Scientist: The binder covers a patch of hydrophobic side chains edged by charged loop residues on histidine triad nucleotide-binding protein 1-like protein.

Target: MILRKILTHTQPFINHKHLIPPAVNIVRYKTSEVEKAQTASKDKQQTTIFDKIISKEIPADIIYEDDKCLAFNDVNPQAPVHFLVIPKQRIPMLDSVKDSDKDIMAELVLRAQKLAKERLPNGYRLVINNGKQGCQSVYHLHIHILGGRQLGWPPG

Starting minibinder: QSELSPEEQALMRAAGEEYSEETGKPPVFHDDLGEYSELEAAYIISALRKRIAEDPEFRERVERRARQ

Modelled complex:
Amino acid sequence: MILRKILTHTQPFINHKHLIPPAVNIVRYKTSEVEKAQTASKDKQQTTIFDKIISKEIPADIIYEDDKCLAFNDVNPQAPVHFLVIPKQRIPMLDSVKDSDKDIMAELVLRAQKLAKERLPNGYRLVINNGKQGCQSVYHLHIHILGGRQLGWPPG
Amino acid sequence: QSELSPEEQALMRAAGEEYSEETGKPPVFHDDLGEYSELEAAYIISALRKRIAEDPEFRERVERRARQ
């Protein structure tokens, strides 16, 4: 009798049926969203990863694109369906939106609604995080769209 | 939740190497992000996983490299 307990180095069960685990499990170091928000933000005018996704320097799973906005799946999904809608122009956060930005804000919300109606007919939630306590970790305005399960209340 | 099996580790390393050869950019591995931020690496790795699933020619190259 051979005991396979040698794999008890406190590691979870090995899943041989999955070719590649979810992206969340692949990245070796996983910083909490709160920690990311507390250490981010000071450089509101510099290039962010979302600028690099817009320019295609960094790949993303793009689900919609036009000349004004881009939508792509979040790499760390918090729901069975979790995607982002972002403007191509650089707006760092909701607090920096001006009246002159009303057209792009309307475009983002309506695009999010159209995509969500297609993908989440049973309901969804839009979230815009703003600033440190709002858990904003990338300072390029983005709308989260979440759904595909019963969402909890209250938020946070 | 699960750690990668040795086979999955070899596959992911091979995919990171294929990415570097195709793009001319530094490689990215699940256990060595190189110069990429955590989030940048996550997006690249997620794209490689999707491509392995959806692109048979890429999958064959990655599997062949993983067997070397």

Colleague: The binder's third helix provides most of the interface. Structures and binding changes alike come from computer prediction, not laboratory measurement. Each trial mutates the template, the best binder so far.

Scientist: What happens with proline in place of both Glu38 and Ser46?

Colleague: A predicted loss. Glu38 met target Tyr29, and Ser46 grazed target Ala23 and Val75. Neither proline holds a contact and the pose changes, perhaps because proline disrupts the third helix.

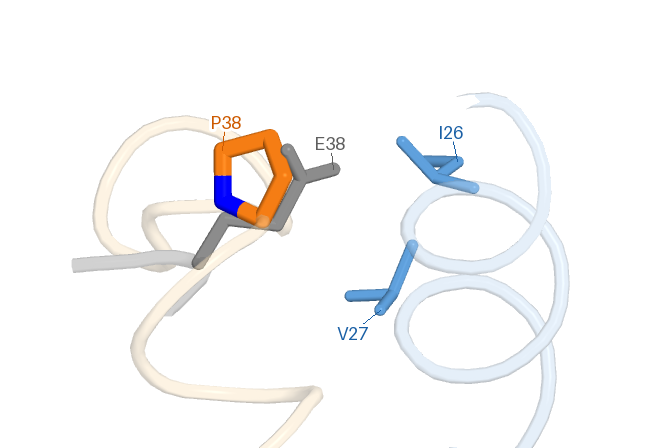
Proline in place of Glu38 near target Ile26 and Val27, with the old side chain gray, the new orange and the target blue. In every panel, a dashed line is a polar contact in that particular model; the text counts only contacts that most of the models share.

Scientist: Isoleucine in place of Glu8, threonine of Asp31, glutamate of Arg49 and arginine of Lys50?

Colleague: The modelled interaction gets much weaker. Arg49 hydrogen-bonded to target Ile20's backbone, which glutamate's side chain is ill-suited to reproduce, but the new pose is too uncertain to interpret.

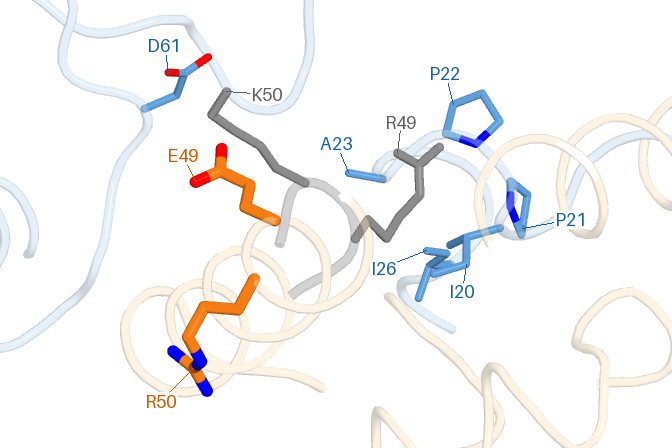
Glutamate in place of Arg49 and arginine of Lys50, near target Ile20 and Asp61.

Scientist: Isoleucine in place of Ser2 and asparagine of His30?

Colleague: Predicted binding holds level. Ile2 brushes target Asn25, while position 30 loosens against target Ile26. New contacts elsewhere may compensate.

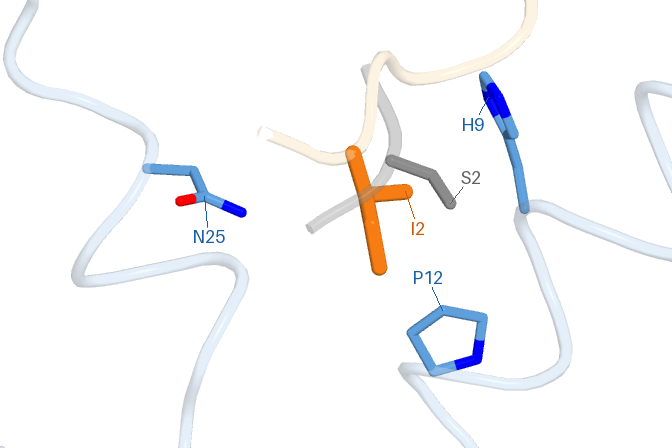
Isoleucine in place of Ser2, near target Asn25.

Scientist: Arginine in place of Gln1 and phenylalanine of Leu4?

Colleague: Essentially no predicted change. Both loop positions lacked steady contacts; now Arg1 nears the like-charged target Lys30, and Phe4 only skims target Pro21.

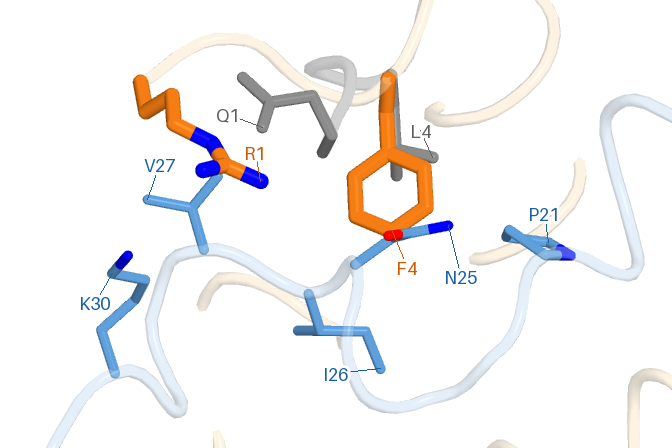
Arginine in place of Gln1 and phenylalanine of Leu4, near target Lys30 and Pro21.

Scientist: Tyrosine in place of Glu38, methionine of Glu40 and histidine of Ala42?

Colleague: The modelled interaction stays about as strong. In a different pose, position 38 trades target Tyr29 for Ala23, and His42 stays against target Val75. Met40 keeps the hydrophobic contacts but loses a salt bridge to target Lys52.

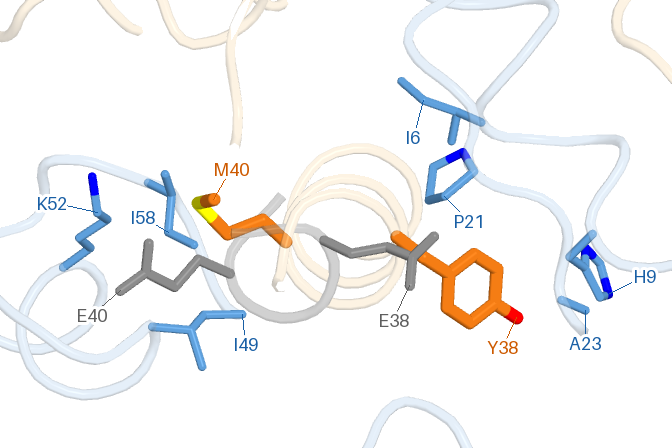
Tyrosine in place of Glu38 and methionine of Glu40, near target Ala23 and Lys52.

Scientist: Tyrosine in place of Met12, glutamate of Ala42 and arginine of Ile44?

Colleague: A large predicted loss. Glu42 adds a hydrogen bond to target Asn76, but position 44 loses target Pro59, and binder Lys50 leaves target Asp61. Arginine may be too polar for isoleucine's hydrophobic site.

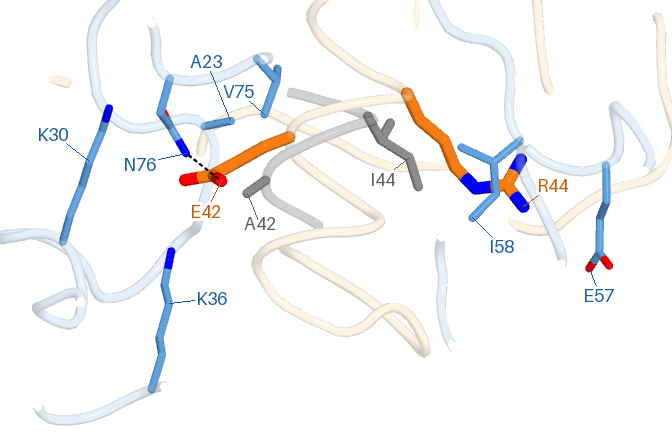
Glutamate in place of Ala42 and arginine of Ile44, near target Asn76 and Ile58.

Scientist: Tryptophan in place of both Ile44 and Arg49?

Colleague: The modelled interaction gets far weaker. Trp44 retains target Ile58 and Pro59, but Trp49 merely grazes target Thr10, giving up arginine's hold on target Ile20, Pro22 and Ile26. Either bulky ring could be responsible.

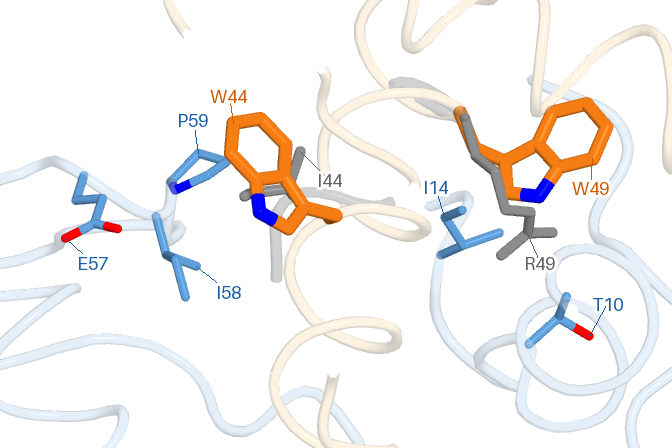
Tryptophan in place of Ile44 and Arg49, near target Ile58, Pro59 and Thr10.

Scientist: Isoleucine in place of Ser2, asparagine of Glu3, leucine of Asp31 and lysine of Ala42?

Colleague: A predicted gain, and all four enter the template. In a new pose, only Lys42 among them steadily touches the target, keeping alanine's contact with target Val75 and hydrogen-bonding to neighbouring Asn76. That bond may help, although Glu42 made one in a losing variant.

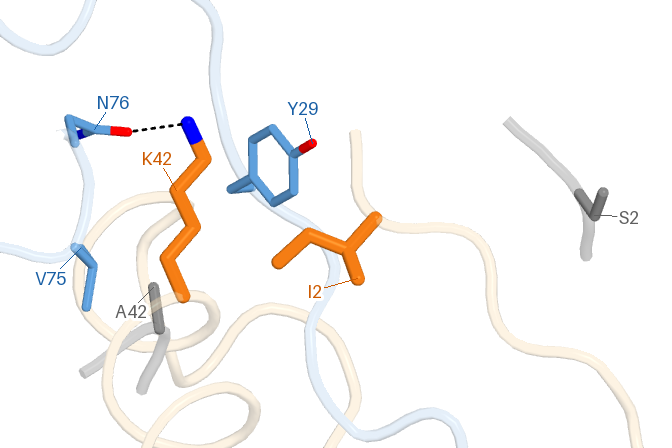
Lysine in place of Ala42 and isoleucine of Ser2, with target Tyr29, Val75 and Asn76.

Scientist: Leucine in place of both Pro27 and Glu63?

Colleague: The modelled interaction gets stronger, so both are kept. Neither position had a steady contact, but Leu27, in the second helix, now rests against target Pro59. That added hydrophobic contact is the likelier cause.

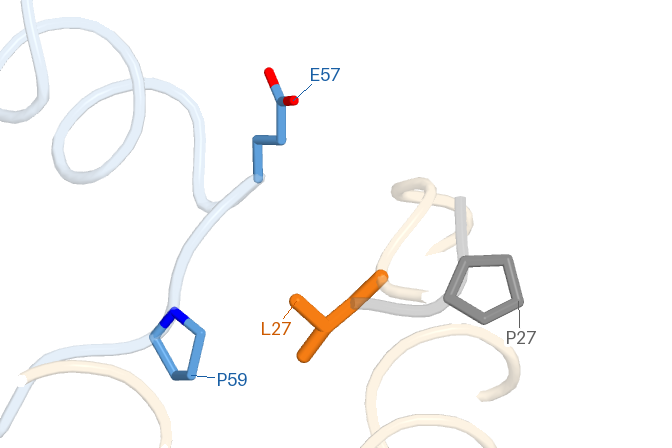
Leucine in place of Pro27, near target Glu57 and Pro59.

Scientist: Serine in place of Gln1, and alanine of both Gly16 and Ser46?

Colleague: A predicted gain, with all three carried forward. Ala46 skims target Val75 as serine did, and the others hold no contact. However, binder Pro26 and His30 now reach target Glu57, and binder Leu27 adds target Ile58. The alanines may act indirectly by steadying their helices.

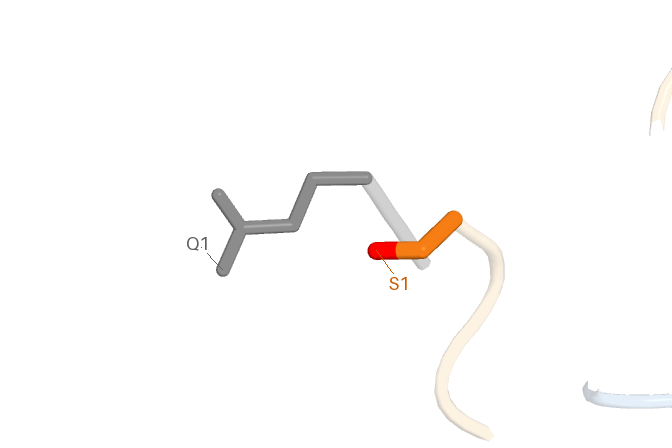
Serine in place of Gln1, with no target residue nearby.

Scientist: Valine in place of both Leu4 and Ala46, phenylalanine of Tyr19 and glutamate of Tyr36?

Colleague: The predicted loss is large. Lacking a hydroxyl, Phe19 loses the hydrogen bond to target Lys56's backbone. Tyr36 bonded to target Glu57 and lay against target Ile58; glutamate does neither, possibly through charge repulsion. Val46's closer contact with target Val75 does not compensate.

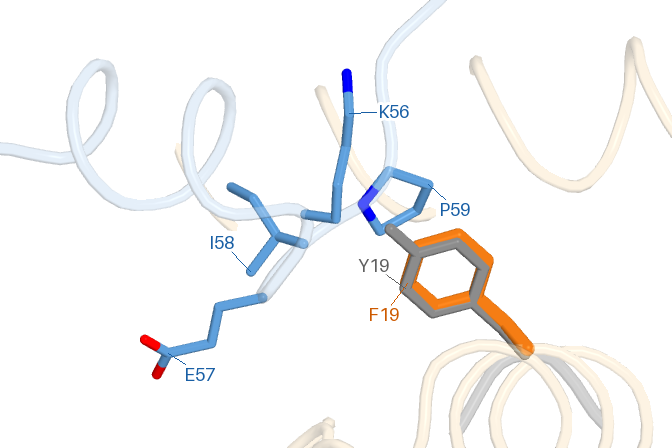
Phenylalanine in place of Tyr19, near target Lys56, Ile58 and Pro59.

Scientist: Phenylalanine in place of Glu40, arginine of Ala41 and leucine of Lys50?

Colleague: The modelled interaction becomes much weaker. Positions 40 and 50 still touch target Lys52 and Asp61, respectively, but both salt bridges vanish, plausibly explaining the drop. Arg41 finds no steady partner.

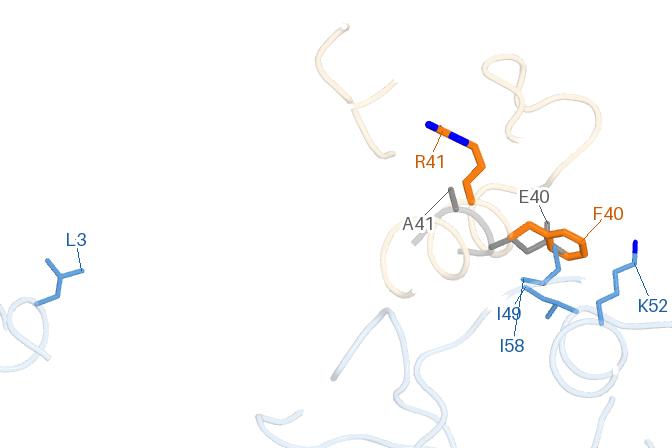
Phenylalanine in place of Glu40 and arginine of Ala41, near target Ile49 and Lys52.

Scientist: Glutamate in place of both Asp32 and Lys50, asparagine of Lys42 and leucine of Ile44?

Colleague: A large predicted loss. Glu50 faces target Asp61 with a like charge, probably turning attraction into repulsion. Asn42 also loses the bond to target Asn76, and Leu44 misses target Ile58, so blame may be shared.

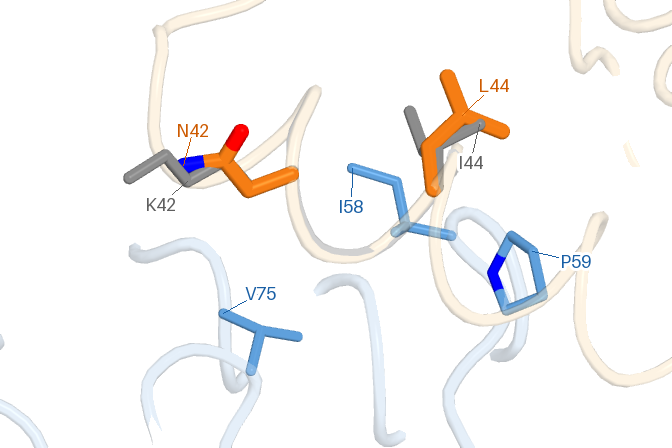
Leucine in place of Ile44 and asparagine of Lys42, near target Ile58, Pro59 and Val75.

Scientist: Arginine in place of Leu27, phenylalanine of Asp32, valine of Lys42 and methionine of Leu48?

Colleague: Modelled binding gets far weaker. Charged Arg27 abandons the target's hydrophobic Ile58 and Pro59, and Val42's side chain cannot hydrogen-bond to target Asn76. Met48 preserves leucine's contact with target Pro59.

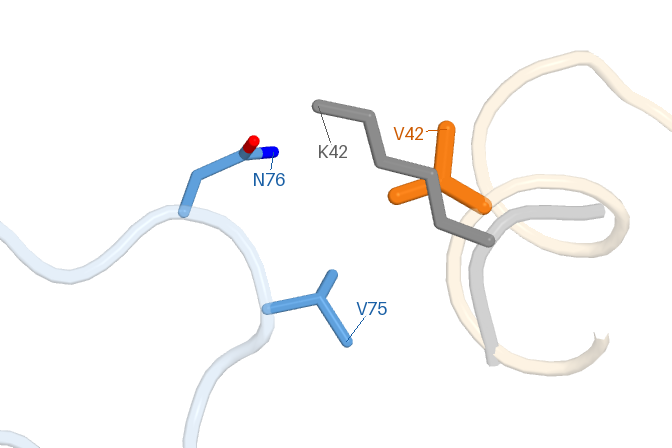
Valine in place of Lys42, near target Val75 and Asn76.

Scientist: Proline in place of Ile2, valine of Ala10, asparagine of Arg13 and methionine of Leu27?

Colleague: This trial brings a predicted loss. Met27, the only one in steady contact, keeps target Pro59 but loses Ile58, suggesting that shape matters as well as hydrophobicity.

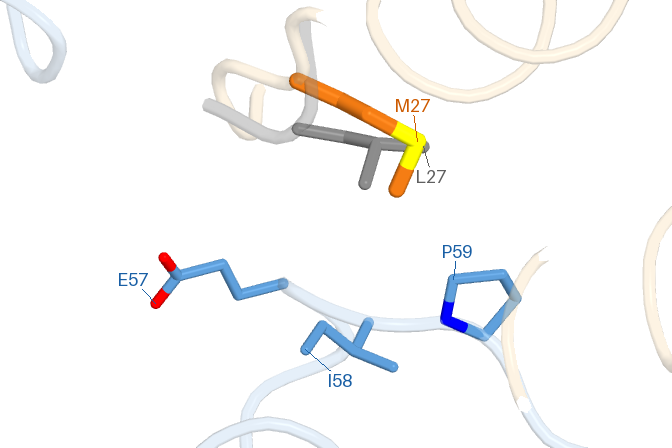
Methionine in place of Leu27, near target Ile58 and Pro59.

Scientist: Methionine in place of Asn3, isoleucine of Gln9 and leucine of Asp32?

Colleague: The modelled interaction gets weaker. None holds a target contact before or after. The pose shifts and sheds some contacts with target Glu57 and Ile58, for no evident reason.

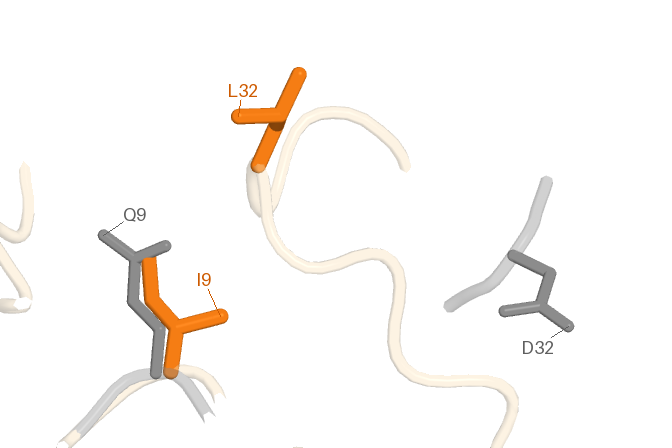
Isoleucine in place of Gln9 and leucine of Asp32, with no target residue nearby.

Scientist: Aspartate in place of Glu17, phenylalanine of Leu27 and valine of Ile44?

Colleague: A large loss is predicted. Val44 retains target Ile58 and Pro59, whereas Phe27 keeps only the proline, and binder Tyr36 loses its bond to target Glu57. The phenyl ring may fit poorly, though its effect is not isolated.

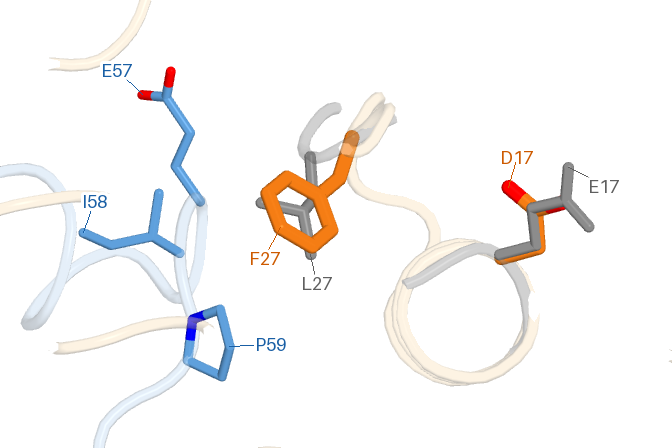
Phenylalanine in place of Leu27 and aspartate of Glu17, with target Glu57, Ile58 and Pro59.

Scientist: Valine in place of Leu27 and arginine of Lys42?

Colleague: Predicted binding gets weaker. Shorter Val27 loses target Ile58 and only brushes target Glu57 and Pro59. Arg42 keeps target Val75 without bonding to Asn76. Either mutation could explain it.

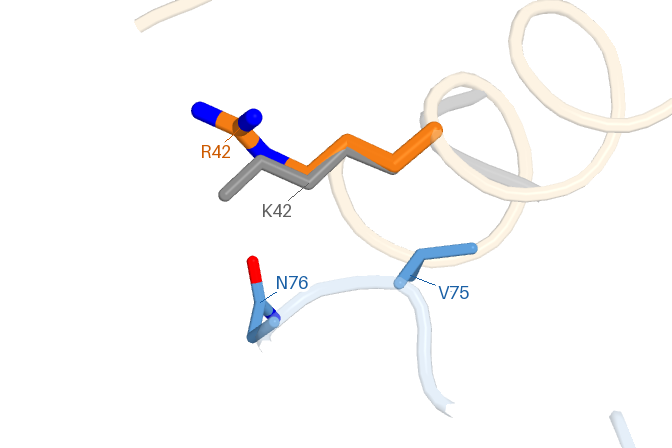
Arginine in place of Lys42, near target Val75 and Asn76.

Scientist: Which design comes out best?

Colleague: The template with Ser1, Ile2, Asn3, Ala16, Leu27, Leu31, Lys42, Ala46 and Leu63. It shows a large predicted gain over the start and a confidently modelled interface.

Final design: SINLSPEEQALMRAAAEEYSEETGKPLVFHLDLGEYSELEAKYIIAALRKRIAEDPEFRERVLRRARQ

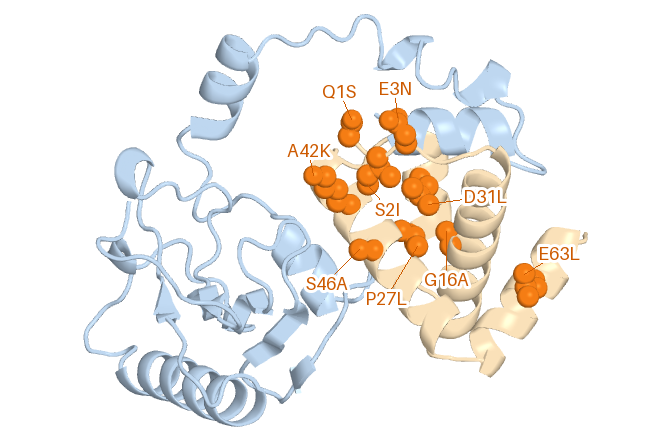
The final complex, with the target pale blue, the binder pale orange and mutated side chains as orange spheres.

Scientist: So what does this target want from a binder?

Colleague: The predictions favor a hydrophobic centre: binder Leu39 and Tyr43 against target Ile49, and binder Leu27 and Ile44 over target Ile58 and Pro59. Tyr43 also meets target Ile53, Phe72 and Val75, though neither it nor Leu39 is varied.

Around that centre, they favor binder Glu40 and Lys50 pairing with target Lys52 and Asp61, binder Lys42 reaching target Asn76, and binder tyrosines 19 and 36 hydrogen-bonding to target Lys56's backbone and Glu57.

They disfavor prolines in the third helix, arginine at binder position 27 or 44, a negative charge facing target Asp61, and even hydrophobic substitutes for Leu27. Because the mutations come in groups, each single-residue preference remains an inference.